# Mutating a minibinder against RNA polymerase subunit sigma-70

The target is RNA polymerase subunit sigma-70 from Eubacteriales.

Target sequence: MEQDQTIALERLINTYGDQLYRLCVLILGDAHLAEDAVQDTLLKAWKGLNGYQGQASEKTWLTTIAVNVCRDYRRLNWFRRRADEETLLEQIPAPPTSEPQDDLILRAVLHLQPRYREPILLYYWQEYTIREIAQITGEKENTISTRLRRARKQLEEELKGVFDGTALERIP

Starting binder: GEEEAEARMAEALAKGGLLAAVRVARAYVKAVTGTDDESEIIQSAVRLAVKVAHREFLREMQEREDRRTGRHHRRR

A model of the two together, with the target as the first chain:
Amino acid sequence: MEQDQTIALERLINTYGDQLYRLCVLILGDAHLAEDAVQDTLLKAWKGLNGYQGQASEKTWLTTIAVNVCRDYRRLNWFRRRADEETLLEQIPAPPTSEPQDDLILRAVLHLQPRYREPILLYYWQEYTIREIAQITGEKENTISTRLRRARKQLEEELKGVFDGTALERIP
Amino acid sequence: GEEEAEARMAEALAKGGLLAAVRVARAYVKAVTGTDDESEIIQSAVRLAVKVAHREFLREMQEREDRRTGRHHRRR
């Protein structure tokens, strides 16, 4: 029982650990909160593996835990002064050969309100469908669709061009 | 000590990612606590390995910025 949970957790960390960490950093916009959120997410996943019955993929299941943990941290820390944009962007990895446009797109995403930032990241970076995002967030599909539309419009205004999301796929 | 174990975790992280760091952390936690309680071992090991990974991520970002701006910082 515990050995099976340990083996399963190691597989989750190996497959999704880096993506989980980056997701938490981008959702929270705070590296210290992200560290705590990742720890809580992995511990909750480990404790919950006995009750996980394959009703969703492991990725979707883990992402659901992470989004809920991040929302809790954000709610409990609403009063914290957010680091300025440049400091926050220094906390997000950039590959040595990244395109200059990638930095601009990532900055625009970080300017979004959290309620818009989450669905953008889940849809374009993690490639979830709107239905899956609704399941992950516990919100209605129409709400997710509306938020994506509004977020995309804000991104296109800031970027002065069409947002297609491919730059988010290059987040390492 | 803990500092030496964290250095080994950082080395493992660079070579094999977070999973490798967790494995080093598990061995350290077992050695320090002497427990066979897998729940306690996993919780402690994950906390430690994630702490190390976060610190290494920040160090890498600072070093990349230093190279891009031409500044050079001493690391501690």

Every structure here, and every gain, loss or lack of change, is a computational estimate rather than a measurement.

## F to I at position 57

The starting binder has no reliable placement on the target, so the partners of its third-helix residue F57 are unknown. Is an isoleucine variant worth pursuing? No, it is predicted to bind worse. The placement stays uncertain, leaving no contacts to explain why.

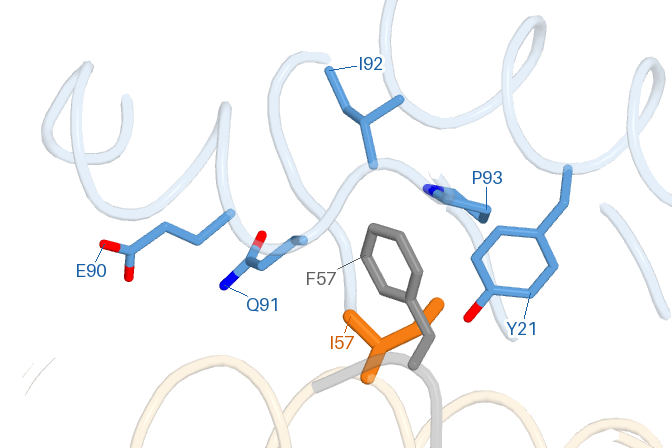
F to I at position 57, with the old side chain gray, the new one orange, and target residues including Y21, I92 and P93 blue. In every panel, a dashed line is a polar contact in that particular model; some don't hold up in repeat predictions, and the text doesn't count them.

## F to Y at position 57

Does tyrosine at the same position strengthen the binder's hold? No, predicted binding stays roughly where it was, and the starting design remains the incumbent. Keeping an aromatic ring may matter, though the pose is still doubtful.

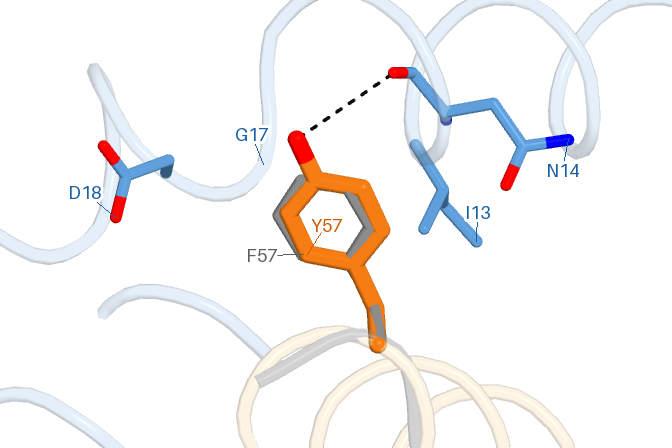
F to Y at position 57, with the old binder overlaid on the new pose near target I13, N14, G17 and D18.

## R to N at position 23

The binder's R23, on the second helix, has no known partner. Would asparagine strengthen the grip? No, the modelled grip weakens. Without a trustworthy pose, the cause is unclear.

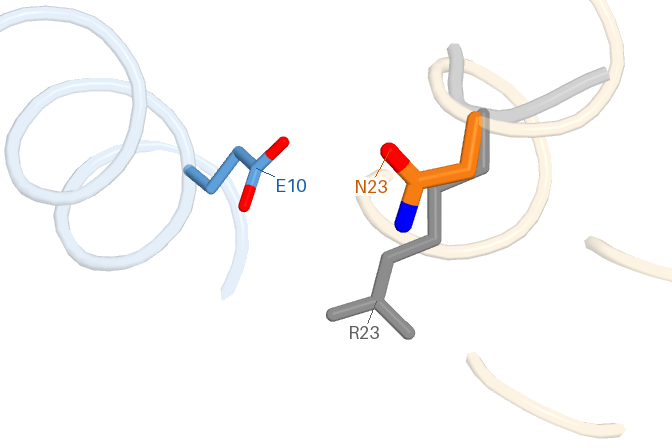
R to N at position 23, beside target E10.

## V to Y at position 50

The contacts of V50, on the binder's third helix, are also unknown. Is a tyrosine variant worth pursuing? No, it is expected to bind worse. The mutation adds bulk, but where that bulk lands is uncertain.

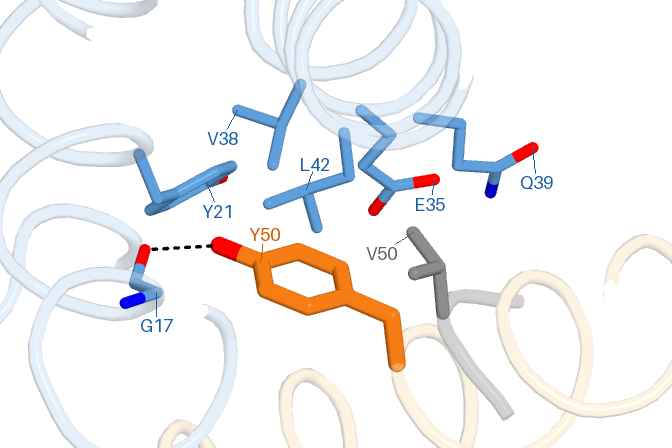
V to Y at position 50, with target Y21, E35, V38, Q39 and L42.

## E to W at position 38

The binder's E38 sits early in the third helix, its partners undetermined. Does tryptophan strengthen the hold? No, computed binding gets weaker, and no dependable pose emerges to explain it.

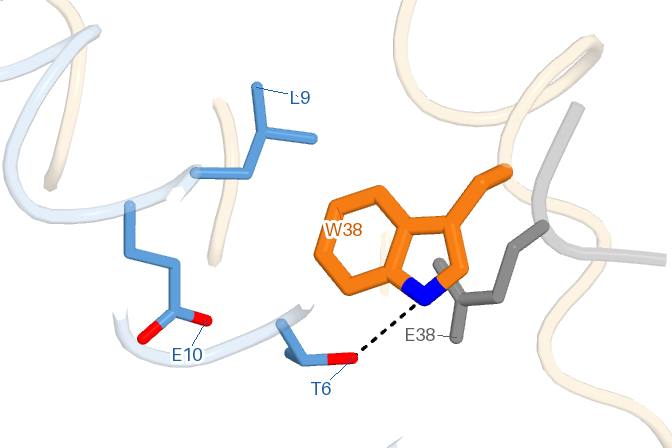
E to W at position 38, with the old binder overlaid on the new pose near target T6, L9 and E10.

## V to A at position 50

Would shrinking the binder's V50 to alanine strengthen the grip? No, it weakens the predicted grip. The placement is still unresolved, but losses with both larger and smaller residues suggest that valine's size suits the site.

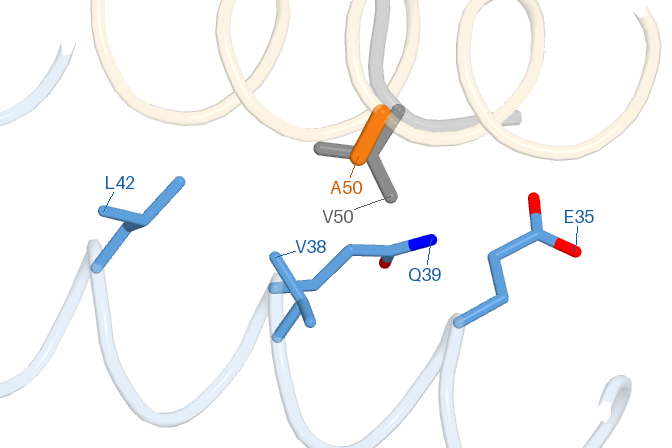
V to A at position 50, with target E35, V38, Q39 and L42.

## K to R at position 51

The binder's K51, on the third helix, has no established contacts. Is an arginine variant worth pursuing? Yes, it is predicted to bind better and becomes the incumbent. The binder now takes a credible pose, with R51 against the target's E35. Arginine's broad, positive tip may suit that acidic neighbor, although no salt bridge appears.

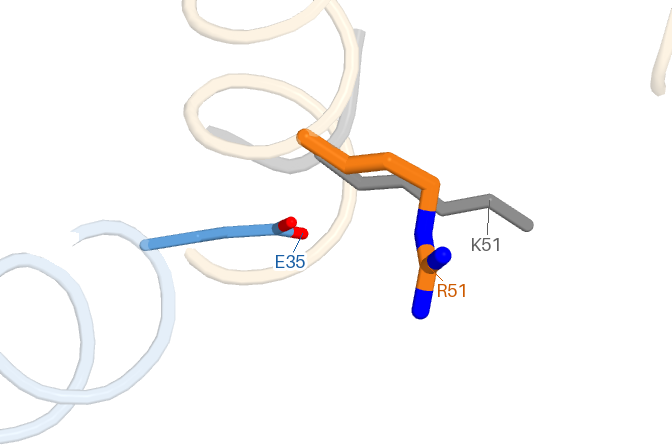
K to R at position 51, beside target E35.

## S to A at position 39

The binder's S39, on the third helix, rests against the target's W46. Does alanine strengthen the hold? No, predicted binding gets weaker. The pose becomes uncertain again, hinting that serine's hydroxyl is useful.

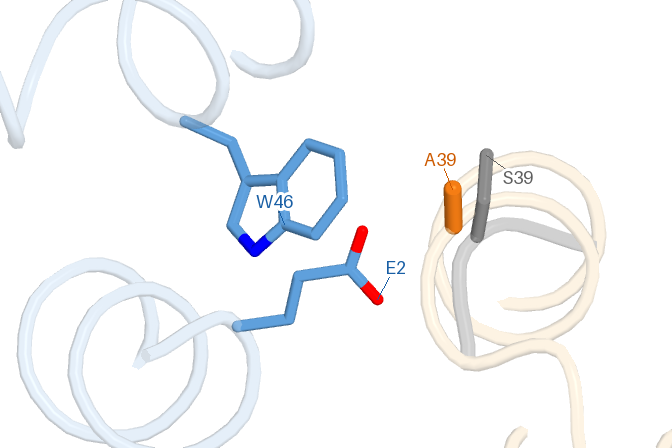
S to A at position 39, with target E2 and W46.

## V to F at position 22

On the binder's second helix, V22 only grazes the target's I13. Would phenylalanine strengthen the grip? Yes, it greatly strengthens predicted binding, and the mutation is kept.

F22 lies against the target's L9, E10 and I13, probably covering a largely nonpolar patch that valine can hardly reach. Elsewhere, binder D37 moves clear of the like-charged target E2. The gain comes despite binder R26 losing its salt bridge to target E10, and binder H54 its packing against target Y21.

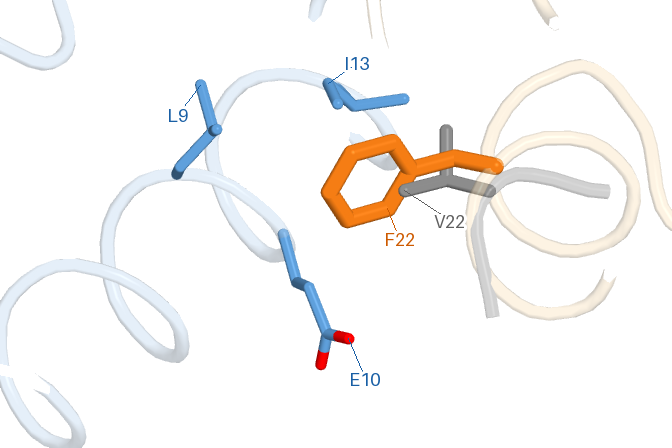
V to F at position 22, with target L9, E10 and I13.

## Q to R at position 43

The binder's Q43, on the third helix, touches the target's L43. Is an arginine variant worth pursuing? No, it is predicted to bind far worse. R43 still meets L43 but brings positive charge near the target's K47, while binder R47 loses its backbone hydrogen bond to target Q39. Repulsion is a likely cause.

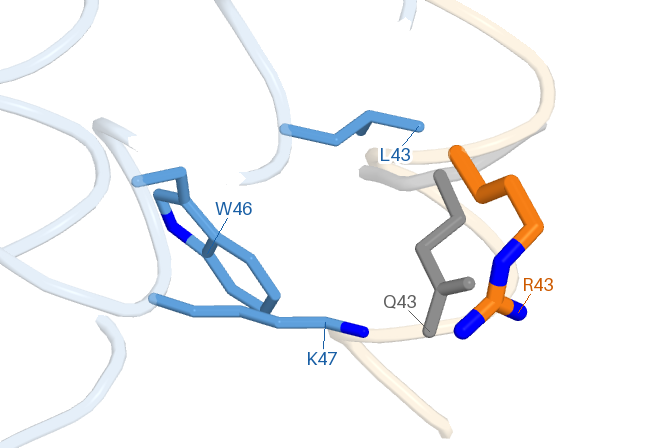
Q to R at position 43, with target L43, W46 and K47.

## V to Y at position 50, revisited

In the incumbent, V50 nestles among the target's E35, V38 and Q39. Does tyrosine strengthen the hold in this setting? No, computed binding gets much weaker. The binder loses its defined placement, plausibly because the ring cannot fit valine's space.

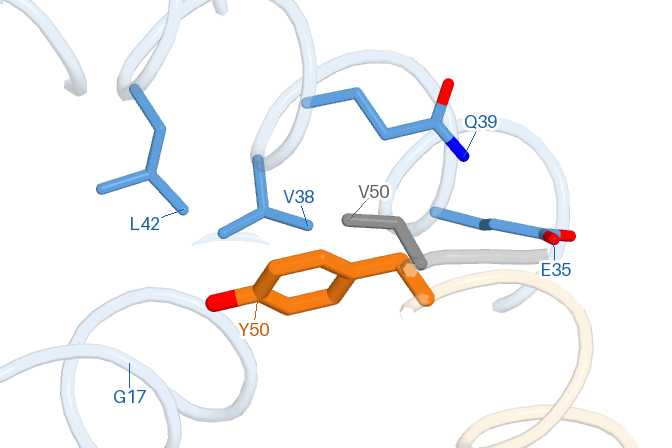
V to Y at position 50, with target G17, E35, V38, Q39 and L42.

## R to S at position 47

The binder's third-helix R47 lies along the target's Q39 and L43, making a backbone hydrogen bond to Q39. Would serine strengthen the grip? No, the modelled grip weakens. S47 merely brushes Q39 and seems too short to supply arginine's packing.

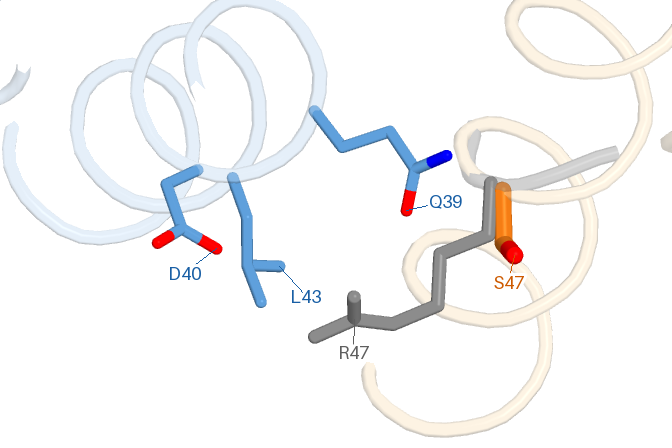
R to S at position 47, with target Q39, D40 and L43.

## E to I at position 38

The binder's E38 now touches the target's E2 and hydrogen-bonds to its T6. Is an isoleucine variant worth pursuing? No, it is expected to bind worse. I38 keeps the E2 contact, but its side chain cannot hydrogen-bond. That loss apparently outweighs a restored salt bridge between binder R26 and target E10.

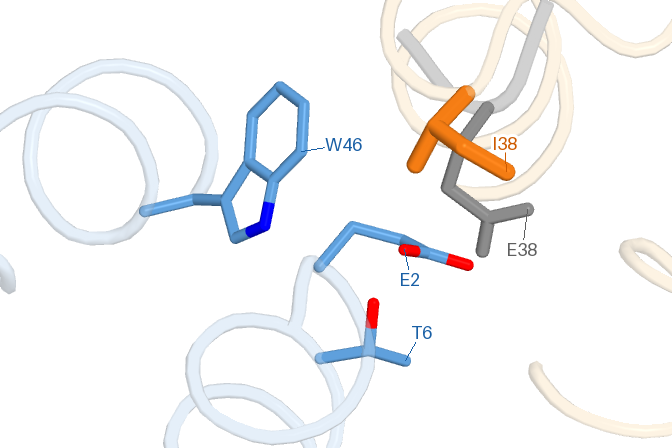
E to I at position 38, with target E2, T6 and W46.

## V to A at position 46

The binder's V46, on the third helix, presses against the target's L42 and L43. Does alanine strengthen the hold? No, predicted binding falls sharply. The pose is no longer reliable, suggesting that this hydrophobic contact helps anchor the helix.

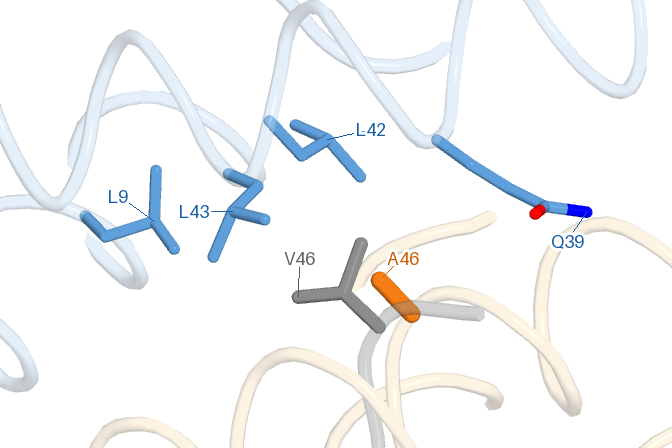
V to A at position 46, with target L9, Q39, L42 and L43.

## F to E at position 57

The binder's F57 now sits against the target's Y21 and P93. Would glutamate strengthen the grip? No, the computed grip is far weaker. E57 keeps P93 but loses Y21. Together with the isoleucine and tyrosine trials, this points to a preference for an aromatic ring.

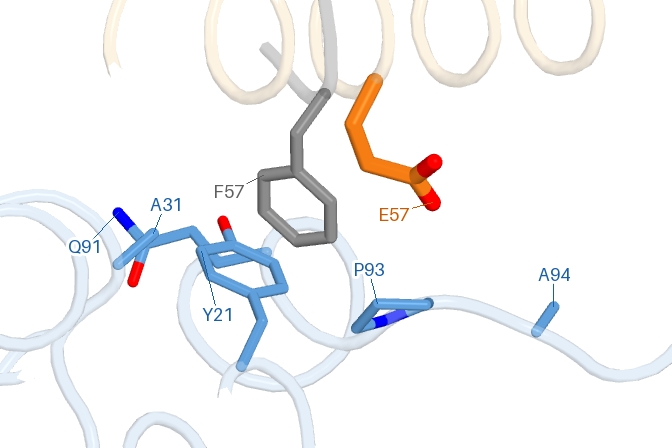
F to E at position 57, with target Y21, A31, Q91, P93 and A94.

## R to L at position 64

Late in the binder's third helix, R64 touches the target's A94 and hydrogen-bonds to its backbone. Is a leucine variant worth pursuing? Yes, it is predicted to bind better and becomes the incumbent. L64 has no lasting target contact, but binder M61 gains one with target P172. The benefit may be indirect, and the contacts do not fully explain it.

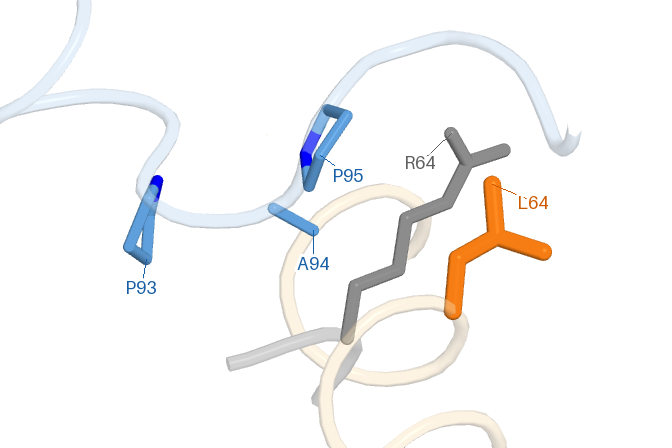
R to L at position 64, with target P93, A94 and P95.

## A to R at position 53

The binder's A53, on the third helix, makes no consistent contact with the target. Does arginine strengthen the hold? No, modelled binding gets weaker. R53 forms a salt bridge with target D18 and touches target Y21, but binder H54 loses its hydrogen bond and packing with target H32, and binder F57 leaves target I92. The new contacts may displace more valuable ones.

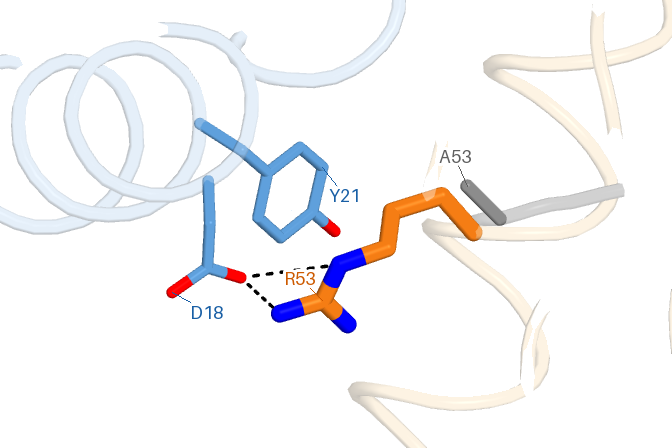
A to R at position 53, with target D18 and Y21.

## L to F at position 18

The binder's L18, on the second helix, leans on the target's I13. Would phenylalanine strengthen the grip? No, it greatly weakens the predicted grip. F18 keeps I13 and reaches target L42, yet binder H54, F57 and M61 lose packing against target H32, I92 and P172, respectively. The larger ring may tilt the binder away from those distant contacts.

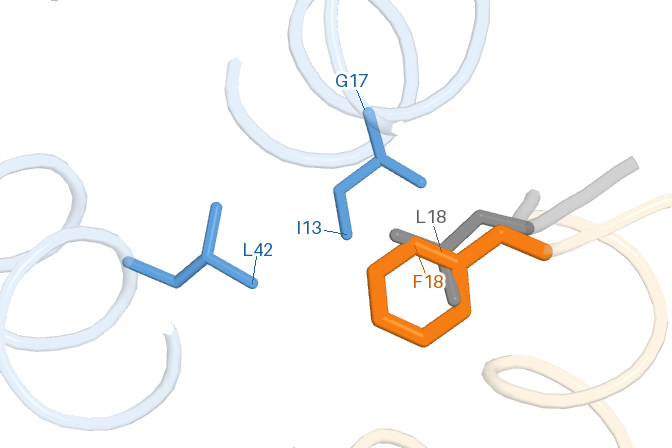
L to F at position 18, with target I13, G17 and L42.

## What this target wants from a binder

The best design carries K to R at position 51, V to F at position 22 and R to L at position 64. It has a confidently modelled interface and is predicted to bind far better than the start.

Final binder: GEEEAEARMAEALAKGGLLAAFRVARAYVKAVTGTDDESEIIQSAVRLAVRVAHREFLREMQELEDRRTGRHHRRR

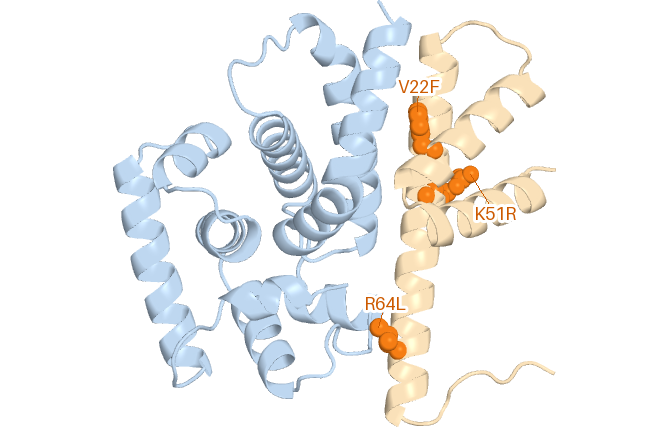
The final complex, with the target pale blue, the binder pale orange and the side chains that differ from the start as orange spheres.

The predictions favor closely sized hydrophobic side chains. On the binder's second helix, that means phenylalanine at 22 and leucine at 18 around the target's I13. On the third, it means valine at 46 against the target's L42 and L43, valine at 50 beside its V38, and an aromatic ring at 57 against its Y21, I92 and P172.

They also favor keeping the binder's polar contacts: E38 with target T6, R47 with target Q39, and S39 with target W46. Binder R23 forms a salt bridge with target E10, and binder H54, never itself mutated, hydrogen-bonds to target Y21, H32 and the backbone of A31. Arginine at 51 and leucine at 64 are preferred, although neither has a steady target contact in the final model.

The predictions disfavor positive charge at binder position 43, extra bulk at 18, 50 or 53, trimming at 46, 47 or 50, and losing the ring at 57.